Side-chain swaps in a minibinder against a Chitinibacter GyrI-like protein

The target was a GyrI-like domain-containing protein from Chitinibacter.

Target sequence: MKVTVQQLPPTRVAYLHQVGPYDDSIGRLWQQFMGQLQALQLPFLQHFGISYDNPLQTPPEQCRYATATEVGADFVASGEMQTMEMPGGLYACAEFTGLPDDCRAVWQNLLTEWLPNSDYVFDCERAGFEHYLPTDCFDQQTGAFSCRLCAPVKVRQ

Starting binder sequence: SEKLKKYLGSLSEKELNAYLNMLMIAYARDPKDYARKRGKKLTREEALKEIREIAEELRKIWEEER

All structures and outcomes here came from computer prediction, and none was measured in an experiment.

1. Swapping A to I at binder position 26 was a predicted loss for binding. The alanine, in the binder's second helix, had rested against target W107, whereas the isoleucine variant could not be placed reliably on the target. The branched side chain may have been too bulky for the space beside the tryptophan. The starting design remained the running best.

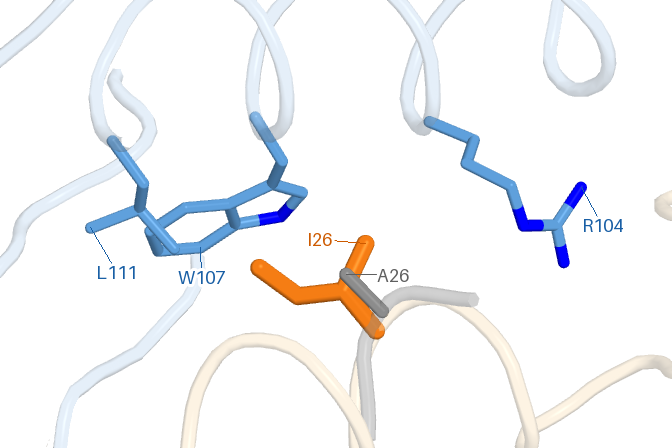
A to I at binder position 26 near target R104, W107 and L111, with the old side chain gray, the new one orange and target residues blue. Only one of the repeated predictions is pictured each time, with dashes for its possible hydrogen bonds; only those that persist from model to model count as bonds in the text.

2. The variant with A to S at position 55 was predicted to be a stronger binder than the running best. The alanine, in the fourth helix, had made no consistent contact with the target, and the serine only grazed target L56. Elsewhere, binder A26 gained contact with target R104, and binder I25 exchanged target N54 for S51. The benefit may have come from a small shift in how the binder sat. This variant became the running best.

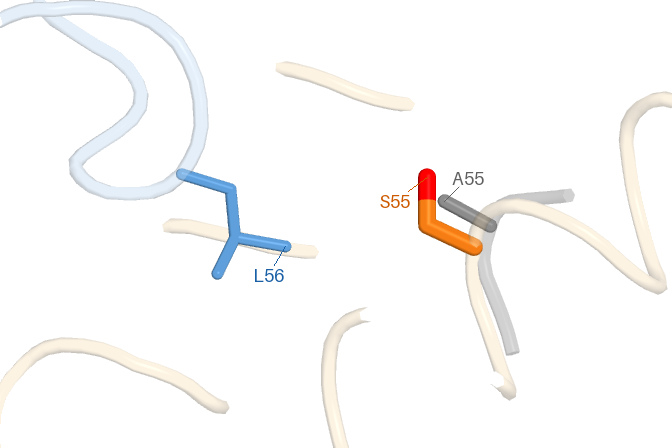
A to S at binder position 55, with target L56.

3. Relative to the running best, A to S at position 18 probably bound far worse, according to the prediction. The second-helix alanine had lain against target F122 and C124, and with serine no dependable complex emerged. A hydroxyl pressed against these nonpolar side chains would likely lose its water without finding a hydrogen-bond partner. The swap was dropped.

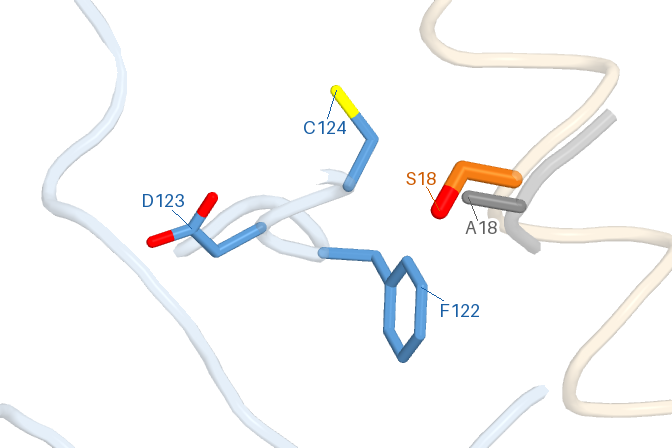
A to S at binder position 18, with target F122, D123 and C124.

4. With A to Q at position 26, modelled binding underperformed the running best. Glutamine kept the alanine's contacts with target R104 and W107, and a hydrogen bond involving the backbone formed with R104. However, binder L4 left target P116, and binder K37 lost its salt bridge to target D102. Fitting in the longer side chain seemed to cost contacts elsewhere, and alanine was retained.

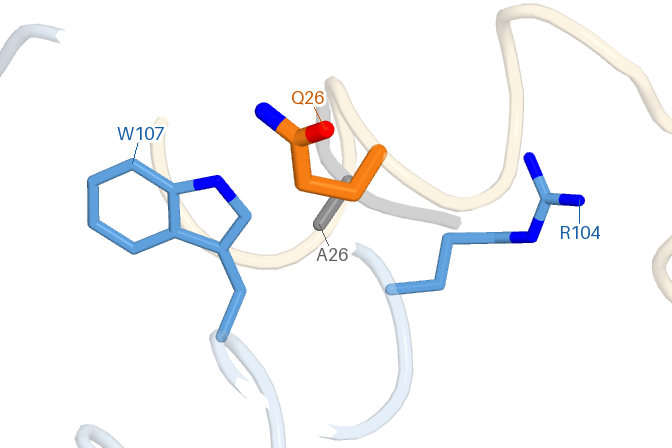
A to Q at binder position 26, with target R104 and W107.

5. Under E to Q at position 15, predicted affinity for the target went down sharply. The glutamate, in the second helix, had touched target C124 and formed a salt bridge with target K154. The glutamine variant had no well-defined binding position. Since glutamine has nearly the same shape but no charge, the attraction to K154 was probably what mattered. The swap was discarded.

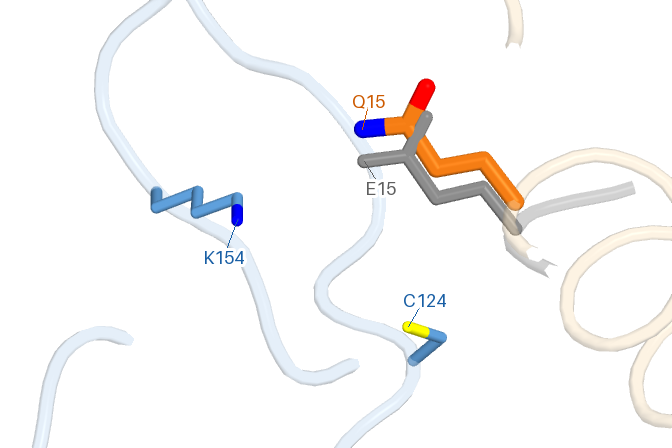
E to Q at binder position 15, with target C124 and K154.

6. For A to V at position 26, the prediction was impaired binding to the target. Valine touched target R104 and W107 just as alanine had, but binder M22 lost contact with target A151 and P152, and the salt bridge from binder K37 to target D102 disappeared. All three larger residues tried here had now fared worse, which suggested that the helix needed to lie close to W107. The running best was unchanged.

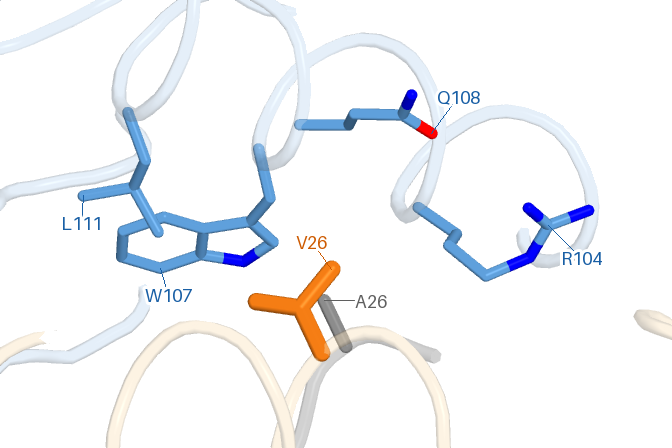
A to V at binder position 26, with target R104, W107, Q108 and L111.

7. Swapping R to H at position 29 was a large predicted loss for binding. From the end of the second helix, the arginine had lain against target Y22, hydrogen-bonded to target S51 and paired with target E130. The histidine variant gave no trustworthy bound structure. Histidine is shorter and mostly neutral, so it probably could not supply the reach and charge those interactions required. Arginine stayed.

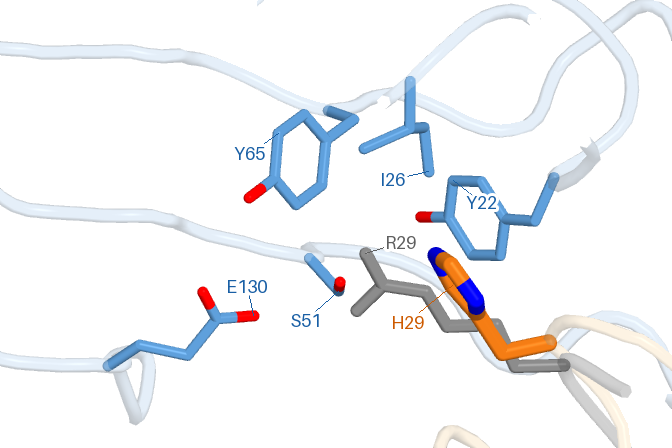
R to H at binder position 29, with target Y22, S51 and E130 among the residues drawn.

8. The variant with K to R at position 14 was modelled as a weaker binder than the running best. The lysine, early in the second helix, had contacted target C124 and made a salt bridge with target E125. Arginine held no lasting contact, and the binder adopted a different pose. Positive charge alone was apparently not enough, perhaps because the broader guanidinium group fitted this spot less well. The swap was not kept.

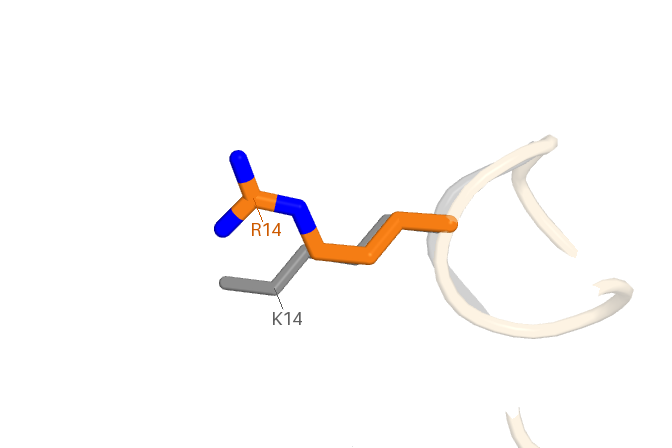
K to R at binder position 14, with the old binder laid onto the new pose and no target residue near enough to draw.

9. Relative to the running best, K to E at position 14 was expected to bind far worse. The lysine's contacts with target C124 and E125 gave way to a complex too uncertain to interpret. Reversing the charge would turn attraction to E125 into repulsion, which may explain why this swap cost more than arginine had. Lysine was retained.

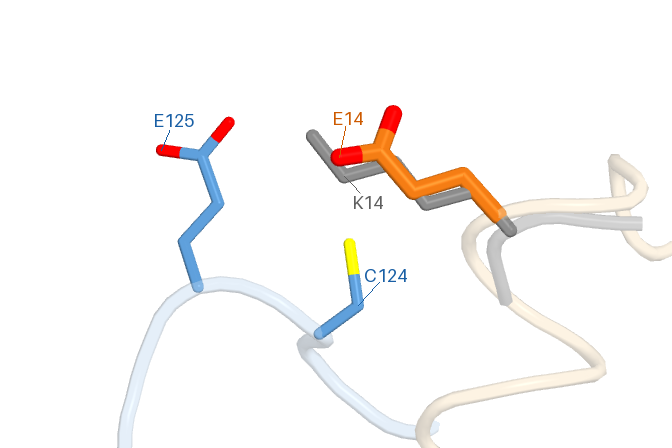
K to E at binder position 14, with target C124 and E125.

10. With A to I at position 26, this time in the binder carrying S55, computed binding underperformed the running best by a wide margin. Alanine had fitted against target R104 and W107, while isoleucine again left the binder without a reliable placement. The repeat supported the inference that this site had little spare room, and the swap was dropped again.

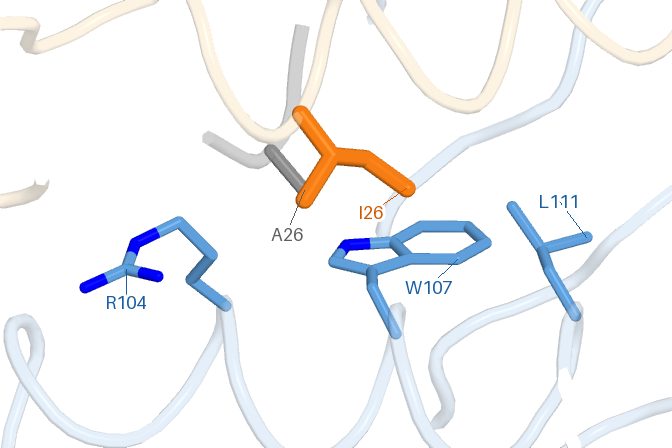
A to I at position 26 of the S55 binder, with target R104, W107 and L111.

11. Under Y to W at position 19, predicted affinity went up. Like the tyrosine, this second-helix tryptophan hydrogen-bonded to the backbone of target L111 and lay against L111 and F122, but it also reached target T112. Binder L23 gained contact with target Q108, while binder L4 lost target P116 and binder M22 lost target A151 and P152. The larger indole ring plausibly covered more of this mostly nonpolar patch while still offering a hydrogen-bond donor. The variant became the running best.

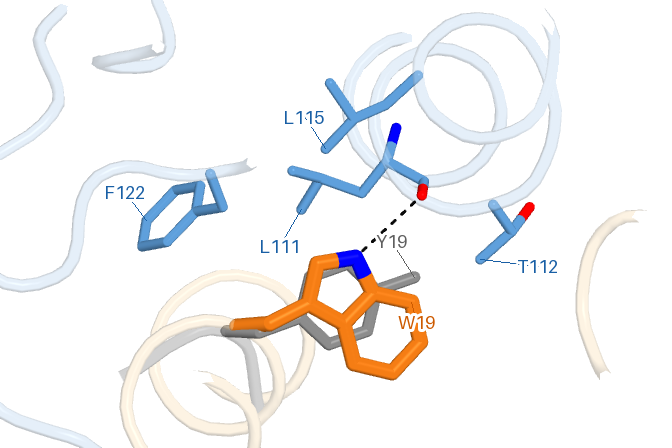
Y to W at binder position 19, with target L111, T112, L115 and F122.

12. For M to N at position 22, the prediction was severely impaired binding. Methionine had extended from the middle of the second helix to target W107, L111, F122 and G128, and of these asparagine touched only F122. Binder W19 also lost F122, and binder R52 lost a hydrogen bond to the backbone of target L56, although binder K37 paired with target D102. A short polar side chain probably left this hydrophobic site underfilled. Methionine stayed.

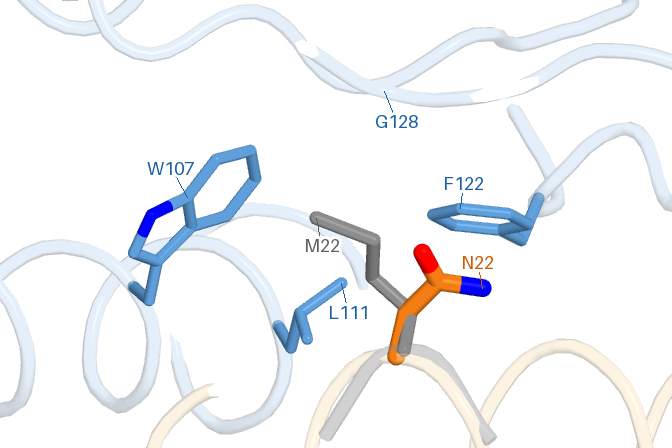
M to N at binder position 22, with target W107, L111, F122 and G128.

13. Swapping D to G at position 33 was a predicted gain for binding. The aspartate, in the third helix, had formed a salt bridge with target R104 but also pressed against the like-charged target D101. Glycine instead hydrogen-bonded to R104 through its backbone. Binder R29, Y34 and K37 gained interactions with target Y22, R104 and D102, respectively. Binder K37 and R38 no longer lay close to the similarly positive R104, though K37 lost a hydrogen bond to the D101 backbone. Relief of charge repulsion probably outweighed the lost bonds, and the variant became the running best.

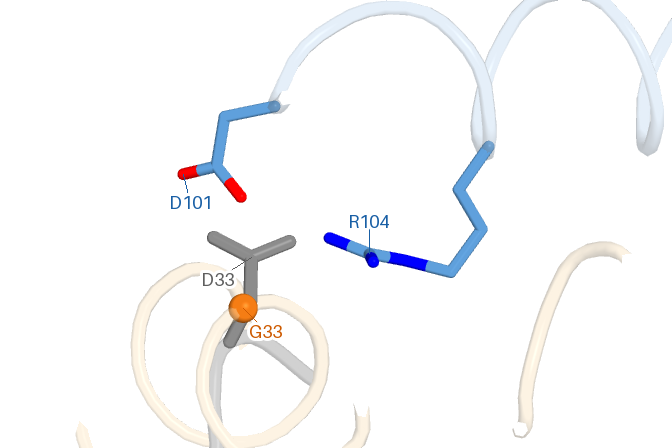
D to G at binder position 33, with target D101 and R104.

14. The variant with Y to L at position 27 was predicted to be a stronger binder than the running best. The second-helix tyrosine had touched target R104 and Q108 and hydrogen-bonded to Q108, whereas leucine kept only the R104 contact. The contacts did not explain the gain, although leucine favors helices and could suit the nonpolar stem of an arginine. The swap was carried forward in the new running best.

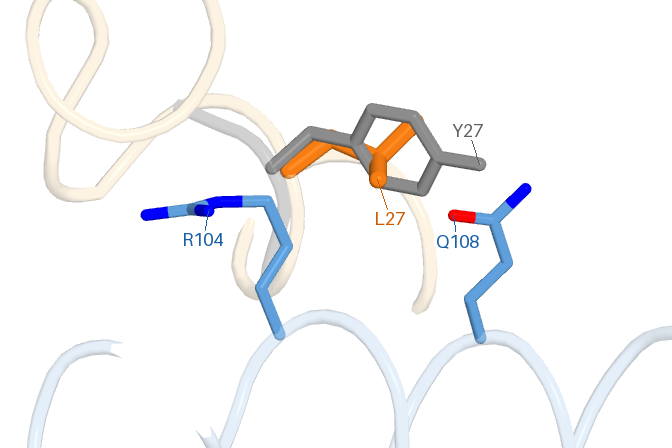
Y to L at binder position 27, with target R104 and Q108.

15. Relative to the running best, E to R at position 65 probably bound far worse, by prediction. Neither residue, at the far end of the fourth helix, made regular contact with the target. The only difference at the interface was that binder K3 hydrogen-bonded to target N117 instead of resting against it, which did not account for so large a drop. The swap was discarded.

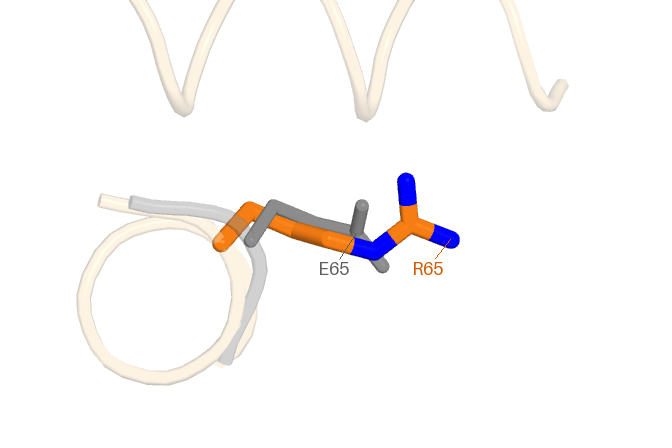
E to R at binder position 65, with no target residue near enough to draw.

16. With I to V at position 54, modelled binding roughly paralleled the running best. Neither side chain engaged the target consistently from this fourth-helix position. Binder L27 picked up target Q108, and binder K37 lost contact with target D101. Removing one carbon away from the binding surface appeared to matter little, and the running best stood.

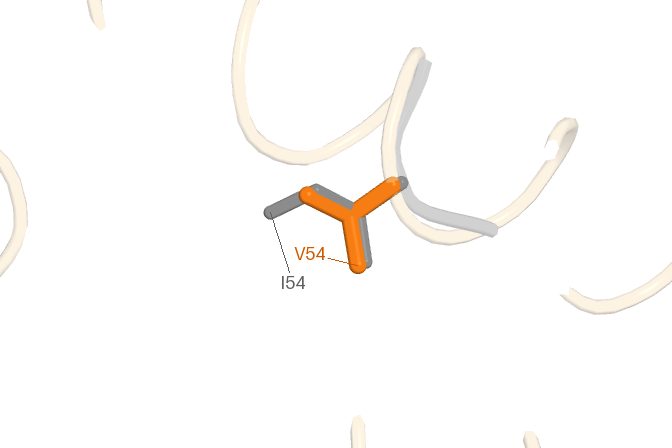
I to V at binder position 54, with no target residue within drawing range.

17. Under E to K at position 53, predicted affinity held about steady. This fourth-helix position had no persistent target contact with either charge. Binder L27 gained target Q108, and binder R52 hydrogen-bonded to the backbone of target L56, while binder R36 and K37 lost their salt bridge and contact, respectively, with target D101. These changes may have offset one another. The swap was not adopted.

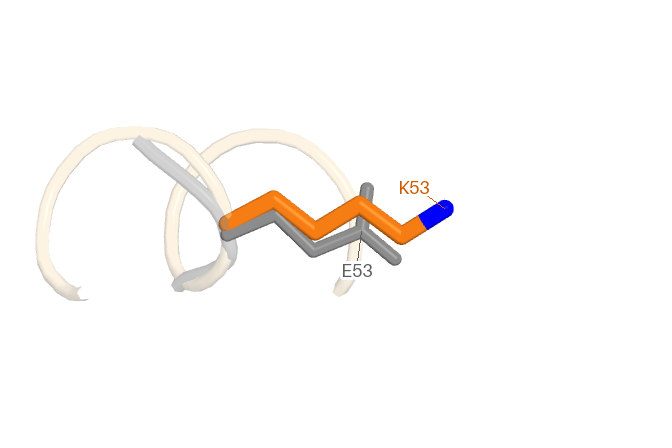
E to K at binder position 53, with no target residue close enough to show.

18. For R to F at position 36, the prediction was greatly impaired binding. The third-helix arginine had formed a salt bridge with target D101, and phenylalanine found no stable contact. An uncharged aromatic ring was probably a poor match for this acidic patch. Because the previous variant had lost the same salt bridge at little cost, that bond alone may not explain the drop. Arginine was retained.

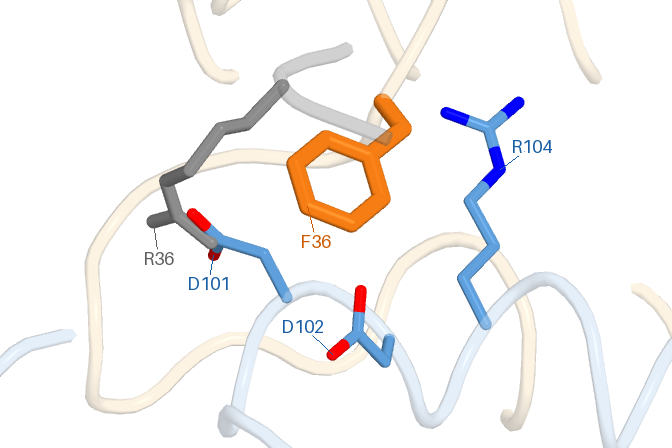
R to F at binder position 36, with the old binder laid onto the new pose and target D101, D102 and R104 drawn.

The best design overall was variant 14, which combined A to S at position 55, Y to W at position 19, D to G at position 33 and Y to L at position 27. It was predicted to bind far better than the starting design, and its interface was modelled with confidence.

Final binder sequence: SEKLKKYLGSLSEKELNAWLNMLMIALARDPKGYARKRGKKLTREEALKEIREISEELRKIWEEER

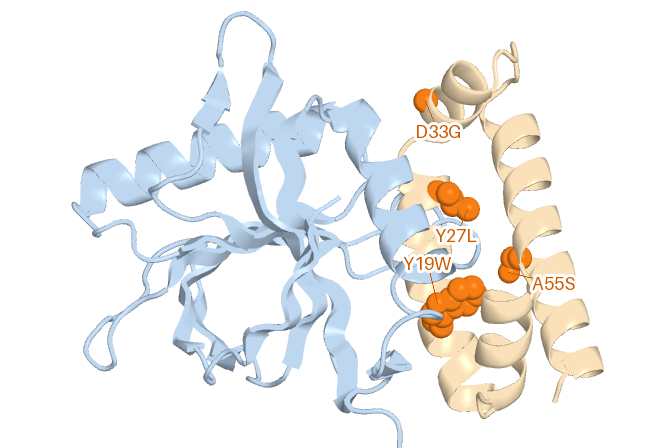
The whole final complex, with the target pale blue, the binder pale orange and the side chains that differ from the start shown as orange spheres.

The predictions favored a binder whose second helix laid closely fitted, largely nonpolar side chains against target W107, L111 and F122. This meant a large aromatic with a hydrogen-bond donor at binder position 19, a long hydrophobic residue at 22, and alanine at 18 and 26. Leucine was preferred to tyrosine at 27, beside target R104. Binder Y7 against target L115, P116 and V121, and binder M24, A28, L48, I51 and R52 around target L56, extended the modelled interface but were never varied.

Around this core, the predictions favored matched charges: binder K14 for target E125, E15 for target K154, R29 for target E130 and R36 for target D101. Glycine did better than aspartate at binder position 33, next to D101. In the fourth helix, serine was favored at 55 and the swaps at 53 and 54 were tolerated, but arginine at 65 was costly despite lying outside the interface. The changes to avoid, on these predictions, were added bulk at 26, polar residues at 18 or 22, and replacement of the paired charges, even by a residue as similar as arginine for lysine at 14.